# Nanobody substitutions against a bacterial cupin domain

The target was a bacterial Cupin 2 conserved barrel domain protein.

Target sequence: MGKVSGVDMKSDPYAKYVIKTDIKFKPLEKITADRIIHDCPHDWFNQTLCKLNNSVVRLGIFKGEFHFHKHDNEDEFFFVLDGTFFVDYENKTIELKRHQGIVVPKGVVHRTRATKKAVVLMVELDSVTATGD

Starting nanobody, numbered sequentially along the chain: QVQLQESGGGSVQAGGSLRLSCVASGSTSSILVVDWYRQAPGKQRELVAGIFRDGDILYGDFVKGRFTISRDNAKNTVYLQMDSLKPEDTAVYYCAAVVMRGGGVGDIYWGHGTQVTVSS

The predicted pose of the binder on its target:
């Protein structure tokens, strides 16, 4: 599913997003994000950290804009670790600062953006297609 | 509280240029960002460009340097200069404004759109 899009990023209309779906940390392995954050050379980067039941926990390092999309079957949890992150949905926007978050329910068309680097923790079902349905 | 009026659309040959204008009125002091979006029949609405209150700019991926967003704060107007137009740029172009209400919550107001048609 979404894991193949990471391999074909340059031919993909969504190539500006660097999306890594490989599970980086195993059960009982300490999850450490600082190196990932420090070493990230990309403006829009998303890495699966671990699996939790049928969900994945992902780390986002974002500067720029992600297109309007929805997920028909999956909620998305966003929680800001650093910076400022905007979620536009329907006719509203929510500004999320450090230690603030939101759940975007399945079926809700939304887009996300950050003008300066934001670090965001995400949780979603492992069935998610990152670029949307 | 905010009203948006687009203008400057029309028909042009491929390779031509158009300049769209979005005039904002009403309670404009709380606008965080003004965006241009476009939507062709049967397609998803997609970001063309956005200009934030602090001057930061975001462009949609397909723009590739052909379009430029700018603003004139004295006129409460945001412009989209569109150069090197292609038939695939044919769409209704919408202006949208994000207006912050406080507490990190805002509303998005949409204009009615202006048609751009690019003939080959």
């Amino acid at each position: 599913m979404g894991k193949v899009s990471g391999v074909d990023m340059k031919s993909d209309p969504y190539a500006k997003y660097v999306i890594k779906t490989d599970i980086k940390f195993k059960p009982l392995e300490k999850i450490t994000a600082d190196r990932i954050i420090h070493d990230c050379p990309h403006d829009w980067f998303n890495q699966t950290l671990c699996k939790l039941n049928n969900s994945v926990v992902r780390l986002g390092i974002f500067k720029g804009e992600f297109h309007f999309h929805k997920h028909d079957n999956e909620d998305e949890f966003f929680f800001v670790l650093d910076g400022t992150f905007f979620v536009d949905y329907e006719n509203k926007t929510i500004e999320l600062k450090r230690h603030q978050g939101i759940v975007v329910p399945k079926g809700v068309v939304h887009r996300t953006r950050a003008t300066k680097k934001a670090v965001v923790l995400m949780v979603e079902l492992d069935s998610v297609t990152a670029t949307g349905d | 509280q905010v009203q948006l009026q687009e203008s400057g659309g029309g028909s042009v040959q491929a390779g031509g240029s158009l300049r769209l204008s979005c005039v904002a009125s009403g309670s404009t002091s709380s606008i965080l960002v003004v965006d241009w979006y476009r939507q062709a029949p049967g397609k998803q609405r997609e970001l063309v460009a956005g200009i934030f209150r602090d001057g930061d700019i975001l462009y949609g991926d397909f723009v590739k340097g052909r379009f430029t967003i700018s603003r004139d704060n004295a006129k409460n107007t945001v412009y989209l200069q569109m150069d090197s137009l292609k038939p695939e740029d044919t769409a209704v172009y919408y202006c949208a404004a994000v207006v912050m209400r406080g507490g990190g919550v805002g509303d998005i107001y949409w204009g009615h759109g202006t048609q751009v048609t690019v003939s080959s």

All structures and binding effects described here came from computational prediction, not laboratory measurement.

## 1. Binder positions 54 and 108

In simulations of the complex, the mutant with D to G at position 54 and I to W at position 108 was predicted to bind more favorably than the starting design. In CDR3, W108 kept the isoleucine's packing against target D88, N91 and K92 and its backbone hydrogen bond with N91. It added hydrogen bonds to target T93 and the K92 backbone.

In CDR2, G54 gave up a salt bridge with target K116 and made no stable contact, while binder Y37 lost its packing against target F68. The larger indole was a plausible source of the gain, but this mutant could not separate the two substitutions. Both were carried forward as the running best.

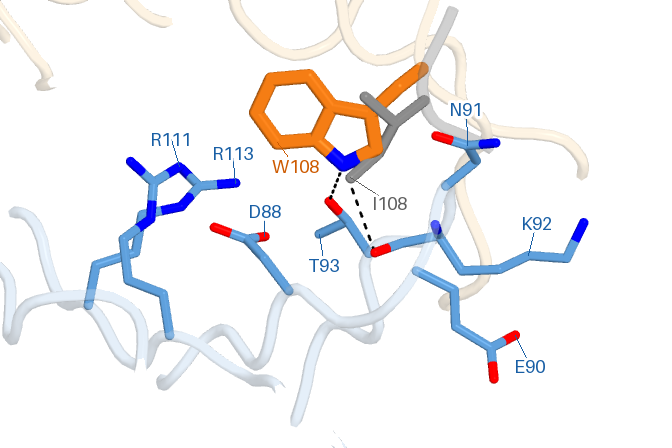
I to W at position 108 near target D88, N91, K92 and T93, with the old side chain gray, the new one orange and target residues blue. Each close-up shows one of several predicted models, with close polar atoms joined by dashes; the text follows the consensus of the predictions, so the two can differ.

## 2. Binder position 52

Introducing F to S at position 52 was predicted to impair binding severely. F52, in CDR2, had rested against target F86 and T115, whereas the mutant could not be placed reliably on the target. Serine was probably too small and polar to replace the ring on this partly nonpolar surface.

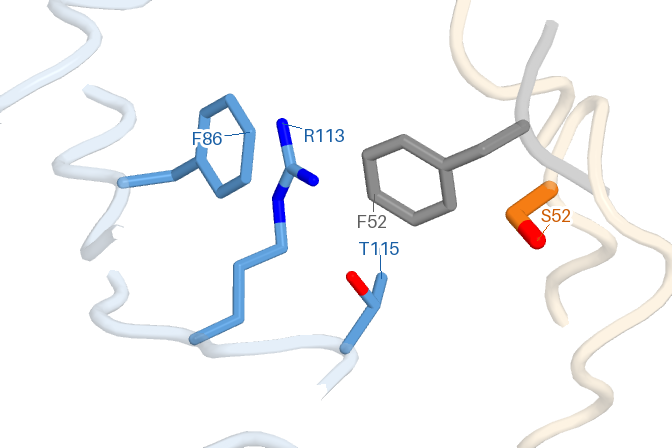
F to S at position 52, with target F86, R113 and T115.

## 3. Binder positions 32 and 58

Taken together, L to D at position 32 and L to I at position 58 appeared to disfavor predicted binding strongly. L32 in CDR1 had contacted target F86, and L58 in CDR2 had lain against target G64, R113 and T115. No dependable binding geometry emerged. A carboxylate would be a poor partner for the F86 ring, although either substitution could have contributed.

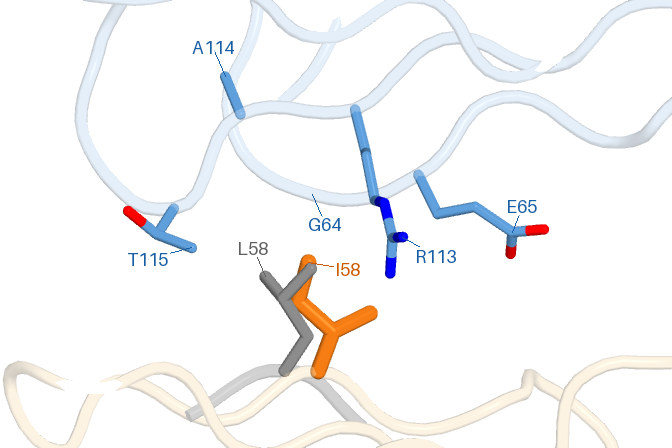
L to I at position 58, with target G64, R113 and T115.

## 4. Binder position 58

The mutant with only L to I at position 58 was predicted to bind less favorably than the running best. Its placement was uncertain, so the leucine's contacts with target G64, R113 and T115 could not be confirmed for isoleucine. The two residues are similarly hydrophobic but branch differently, which suggested that shape mattered here. The loss was smaller than in mutant 3, implying that D32 had added a penalty of its own.

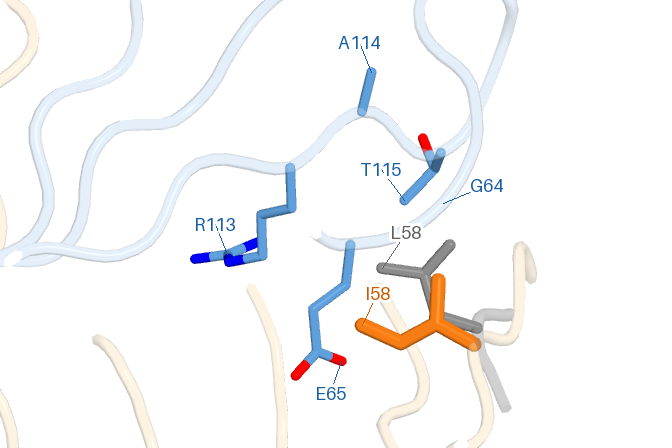
L to I at position 58, with target G64, E65, R113 and T115.

## 5. Binder positions 52 and 106

With F to Q at position 52 and G to Q at position 106, the predicted verdict was a large impairment, and the complex was poorly defined. The first substitution removed the ring facing target F86 and T115. The second added a side chain where the CDR3 backbone had hydrogen-bonded to that of target T93, possibly crowding the pairing. Their separate effects were not resolved.

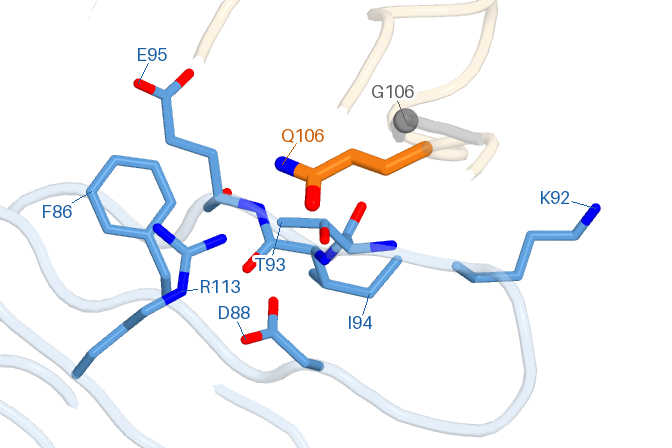
G to Q at position 106, overlaid on the earlier design's pose, with target K92, T93 and I94.

## 6. Binder position 108

Taken on its own, W to I at position 108 appeared to disfavor modelled binding strongly. Tryptophan had contacted target D88, N91, K92 and T93, and the model found no reliable arrangement without it. Because this reversion left G54 as the only difference from the start, it indicated that W108 had carried the gain in mutant 1. The indole's broad face and hydrogen-bond donor probably suited this polar patch better than a purely aliphatic side chain.

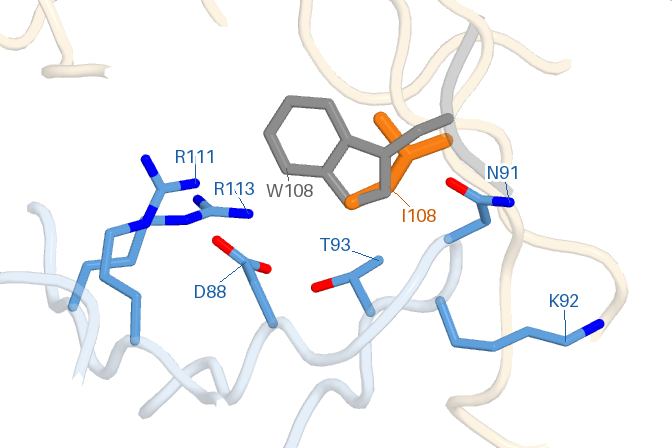
W to I at position 108, with target D88, N91, K92 and T93.

## 7. Binder positions 106 and 107

The mutant with G to Y at position 106 and D to E at position 107 was computed to bind far less favorably than the running best. G106 had paired with the backbone of target T93, and D107 had formed a salt bridge with target K92. Glutamate preserved the charge, yet no convincing complex formed. The tyrosine's bulk, the longer acid or both may have disturbed the fit of CDR3.

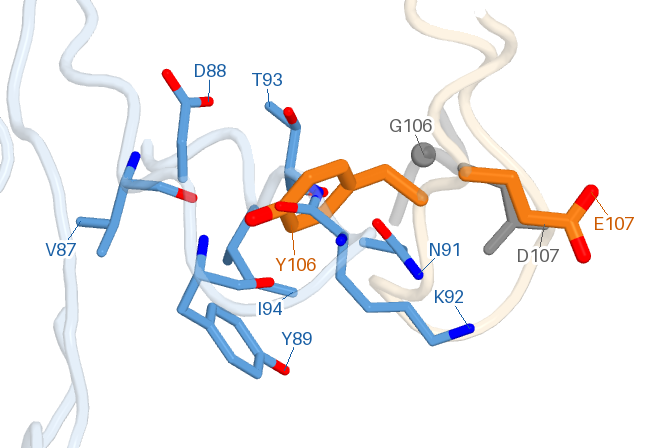
G to Y at position 106 and D to E at position 107, overlaid on the earlier design's pose, with target K92, T93 and I94.

## 8. Binder positions 56 and 107

Introducing D to S at position 56 and D to I at position 107 was predicted to impair binding sharply, leaving the nanobody's orientation unresolved. D56 in CDR2 had touched and hydrogen-bonded to target T115, while D107 had paired with target K92. Serine might not reach T115, and isoleucine cannot form a salt bridge, but neither explanation was tested alone.

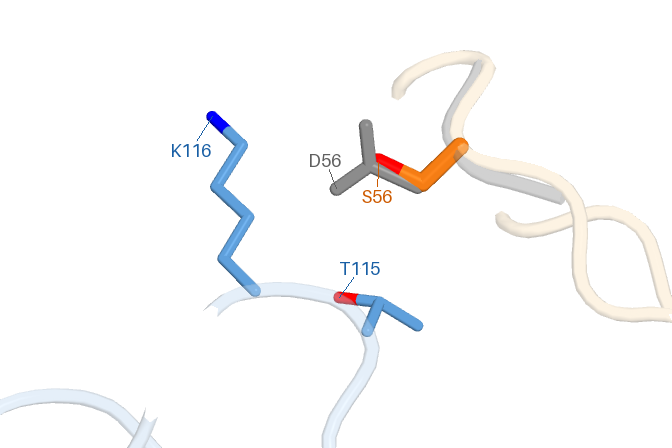
D to S at position 56, overlaid on the earlier design's pose, with target T115 and K116.

## 9. Binder positions 106 and 107

As a pair, G to N at position 106 and D to Q at position 107 appeared to disfavor predicted binding strongly. Neither the backbone bond to target T93 nor any contact with target K92 could be established in the uncertain model. Glutamine lacked the charge for a salt bridge, and asparagine may have restricted a backbone shape available to glycine.

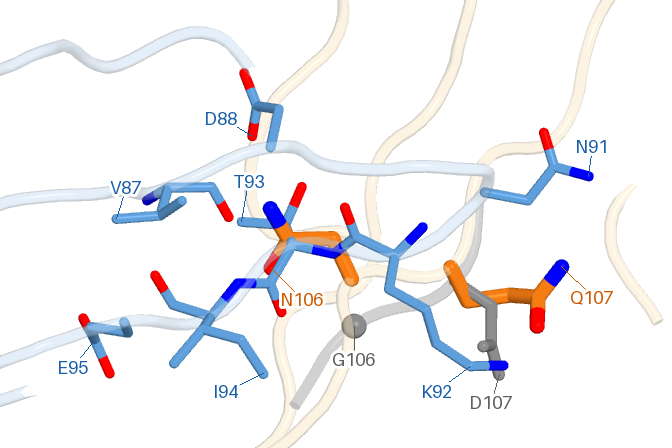
G to N at position 106 and D to Q at position 107, overlaid on the earlier design's pose, with target K92, T93 and I94.

## 10. Binder positions 107 and 108

In simulations, the mutant with D to A at position 107 and W to E at position 108 was predicted to bind much less favorably than the running best and had no well-defined placement. It lacked both the acid paired with target K92 and the indole spanning target D88, N91, K92 and T93. E108 may also have been repelled by D88, though the loss could not be assigned to one substitution.

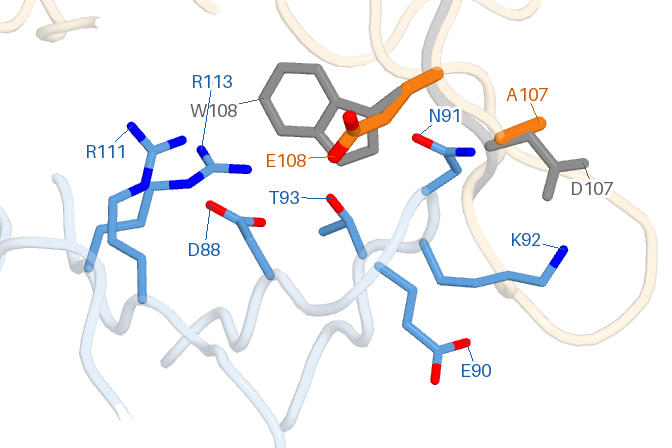
D to A at position 107 and W to E at position 108, overlaid on the earlier design's pose, with target D88, N91, K92 and T93.

## 11. Binder positions 35 and 58

With D to W at position 35 and L to I at position 58, the predicted verdict was a severe impairment, without a trustworthy bound structure. D35 in CDR1 had only grazed target R111 in the running best, although it had formed salt bridges with R111 and R113 at the start. The loss exceeded that from I58 alone, suggesting that a bulky, neutral residue was poorly suited to these arginines.

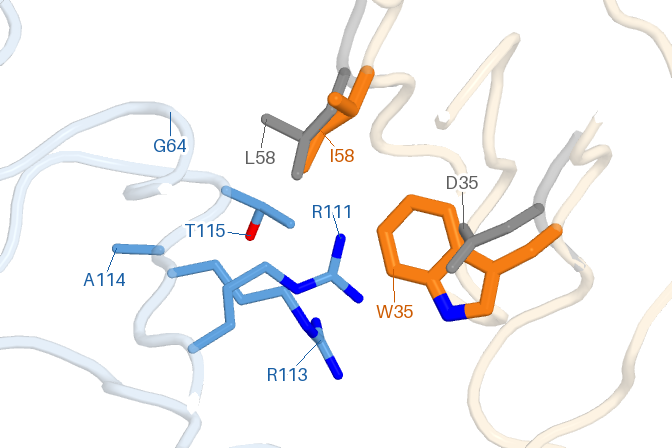
D to W at position 35 and L to I at position 58, with target G64, R111, R113 and T115.

## 12. Binder position 59

Taken on its own, Y to Q at position 59 appeared to disfavor computed binding strongly. Y59 in CDR2 had made no persistent contact with the target, yet the mutant could not be positioned with confidence. The interface contacts did not explain this result.

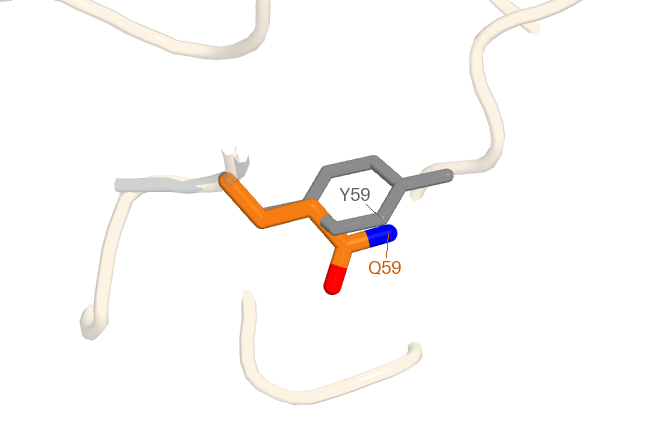
Y to Q at position 59, overlaid on the earlier design's pose, with no target residue close enough to be drawn.

## 13. Binder position 59

The mutant with Y to F at position 59 was computed to bind far less favorably than the running best. Its placement was also unreliable, again with no lost target contact to account for it. Both replacements removed the phenolic hydroxyl, which might help support the nanobody's own structure, but this remained conjecture.

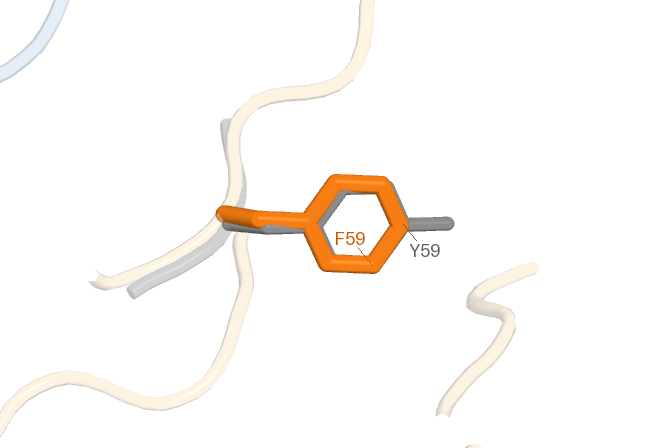
Y to F at position 59, overlaid on the earlier design's pose, with no target residue close enough to be drawn.

## 14. Binder position 105

Introducing V to R at position 105 was predicted to impair binding greatly. V105 in CDR3 had rested against target I94, and the arginine mutant gave no credible complex. The added positive charge may have been unfavorable near target K92, which already lay close to binder R101.

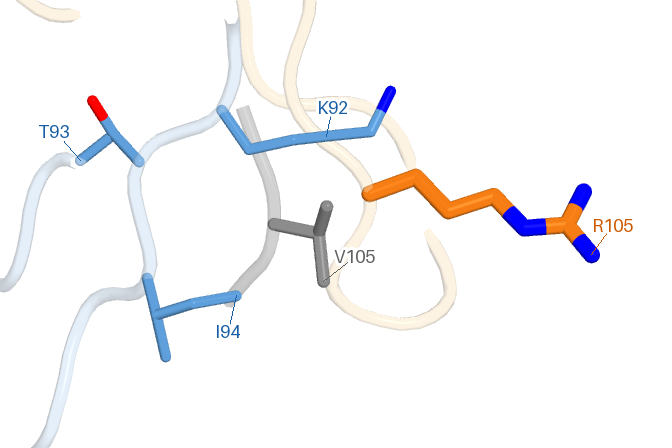
V to R at position 105, overlaid on the earlier design's pose, with target K92, T93 and I94.

## 15. Binder position 105

Taken on its own, V to E at position 105 appeared to favor predicted binding strongly. E105 retained the contact with target I94, presumably through its methylene groups, and binder F52 gained packing against target R113. E105 formed no salt bridge, so the contacts explained the gain only in part. The contrast with arginine suggested a preference for negative charge near target K92. This mutant became the running best.

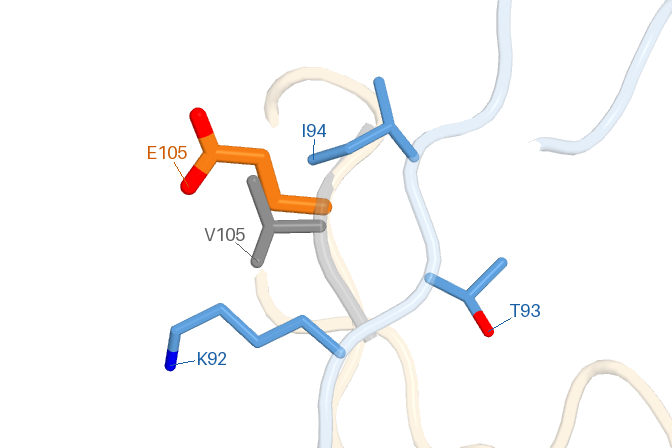
V to E at position 105, with target K92, T93 and I94.

## 16. Binder position 35

In simulations, the mutant with D to A at position 35 was predicted to bind far less favorably than the running best. In that design, which now carried E105, D35 formed salt bridges with target R111 and R113. Alanine could make neither, and the binding mode became uncertain. Together with mutant 11, this suggested that the arginines favored an acidic partner.

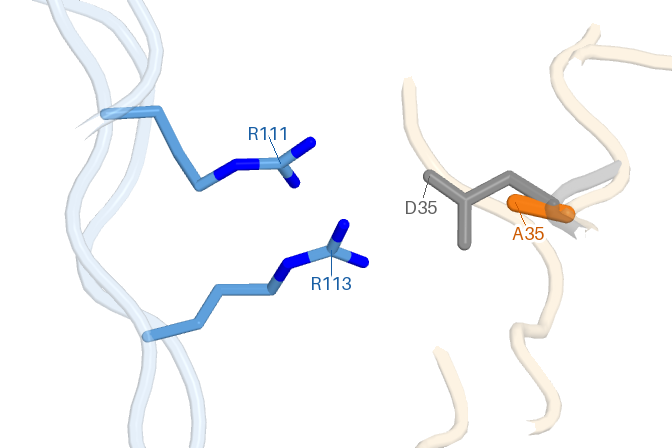
D to A at position 35, overlaid on the earlier design's pose, with target R111 and R113.

## 17. Binder position 32

With L to P at position 32, the predicted verdict was a large impairment. Leucine had lain against target F86, whereas the proline mutant yielded no reliable docking arrangement. Proline has less reach and may have distorted CDR1. As with aspartate here, weakened hydrophobic contact with F86 was a plausible cause.

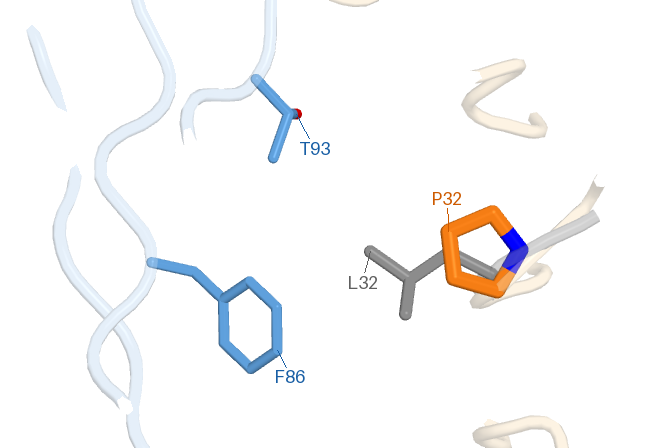
L to P at position 32, overlaid on the earlier design's pose, with target F86 and T93.

## Final design and target preferences

The best design overall was mutant 15, carrying D to G at position 54, V to E at position 105 and I to W at position 108. It was predicted to bind far better than the start, with moderate confidence in the modelled interface.

Final sequence: QVQLQESGGGSVQAGGSLRLSCVASGSTSSILVVDWYRQAPGKQRELVAGIFRGGDILYGDFVKGRFTISRDNAKNTVYLQMDSLKPEDTAVYYCAAVVMRGGGEGDWYWGHGTQVTVSS

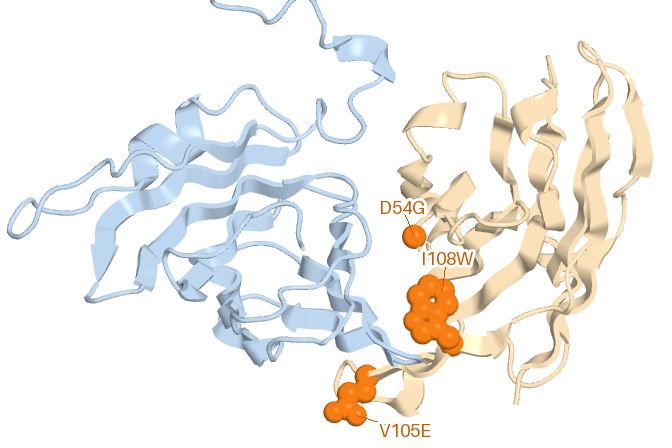
The final complex, with the target pale blue, the binder pale orange and the side chains that differ from the start as orange spheres.

The predictions favored a CDR3 lying along target N91 to E95, held by backbone hydrogen bonds from binder G104, G106 and W108. They favored tryptophan at 108 for the patch around target D88 and K92, and glutamate at 105 beside target I94. Binder G106 and the salt bridge from D107 to target K92 also appeared worth keeping, although these positions, like D56 beside target T115 and K116, were changed only in double mutants.

Elsewhere, the models favored hydrophobic L32 and aromatic F52 against target F86, leucine at 58 against target G64, R113 and T115, and aspartate at 35 facing target R111 and R113. They argued against polar replacements at 32 and 52, proline at 32, isoleucine at 58 or 108, arginine at 105, removal of the acid at 35, and replacement of Y59 even by phenylalanine.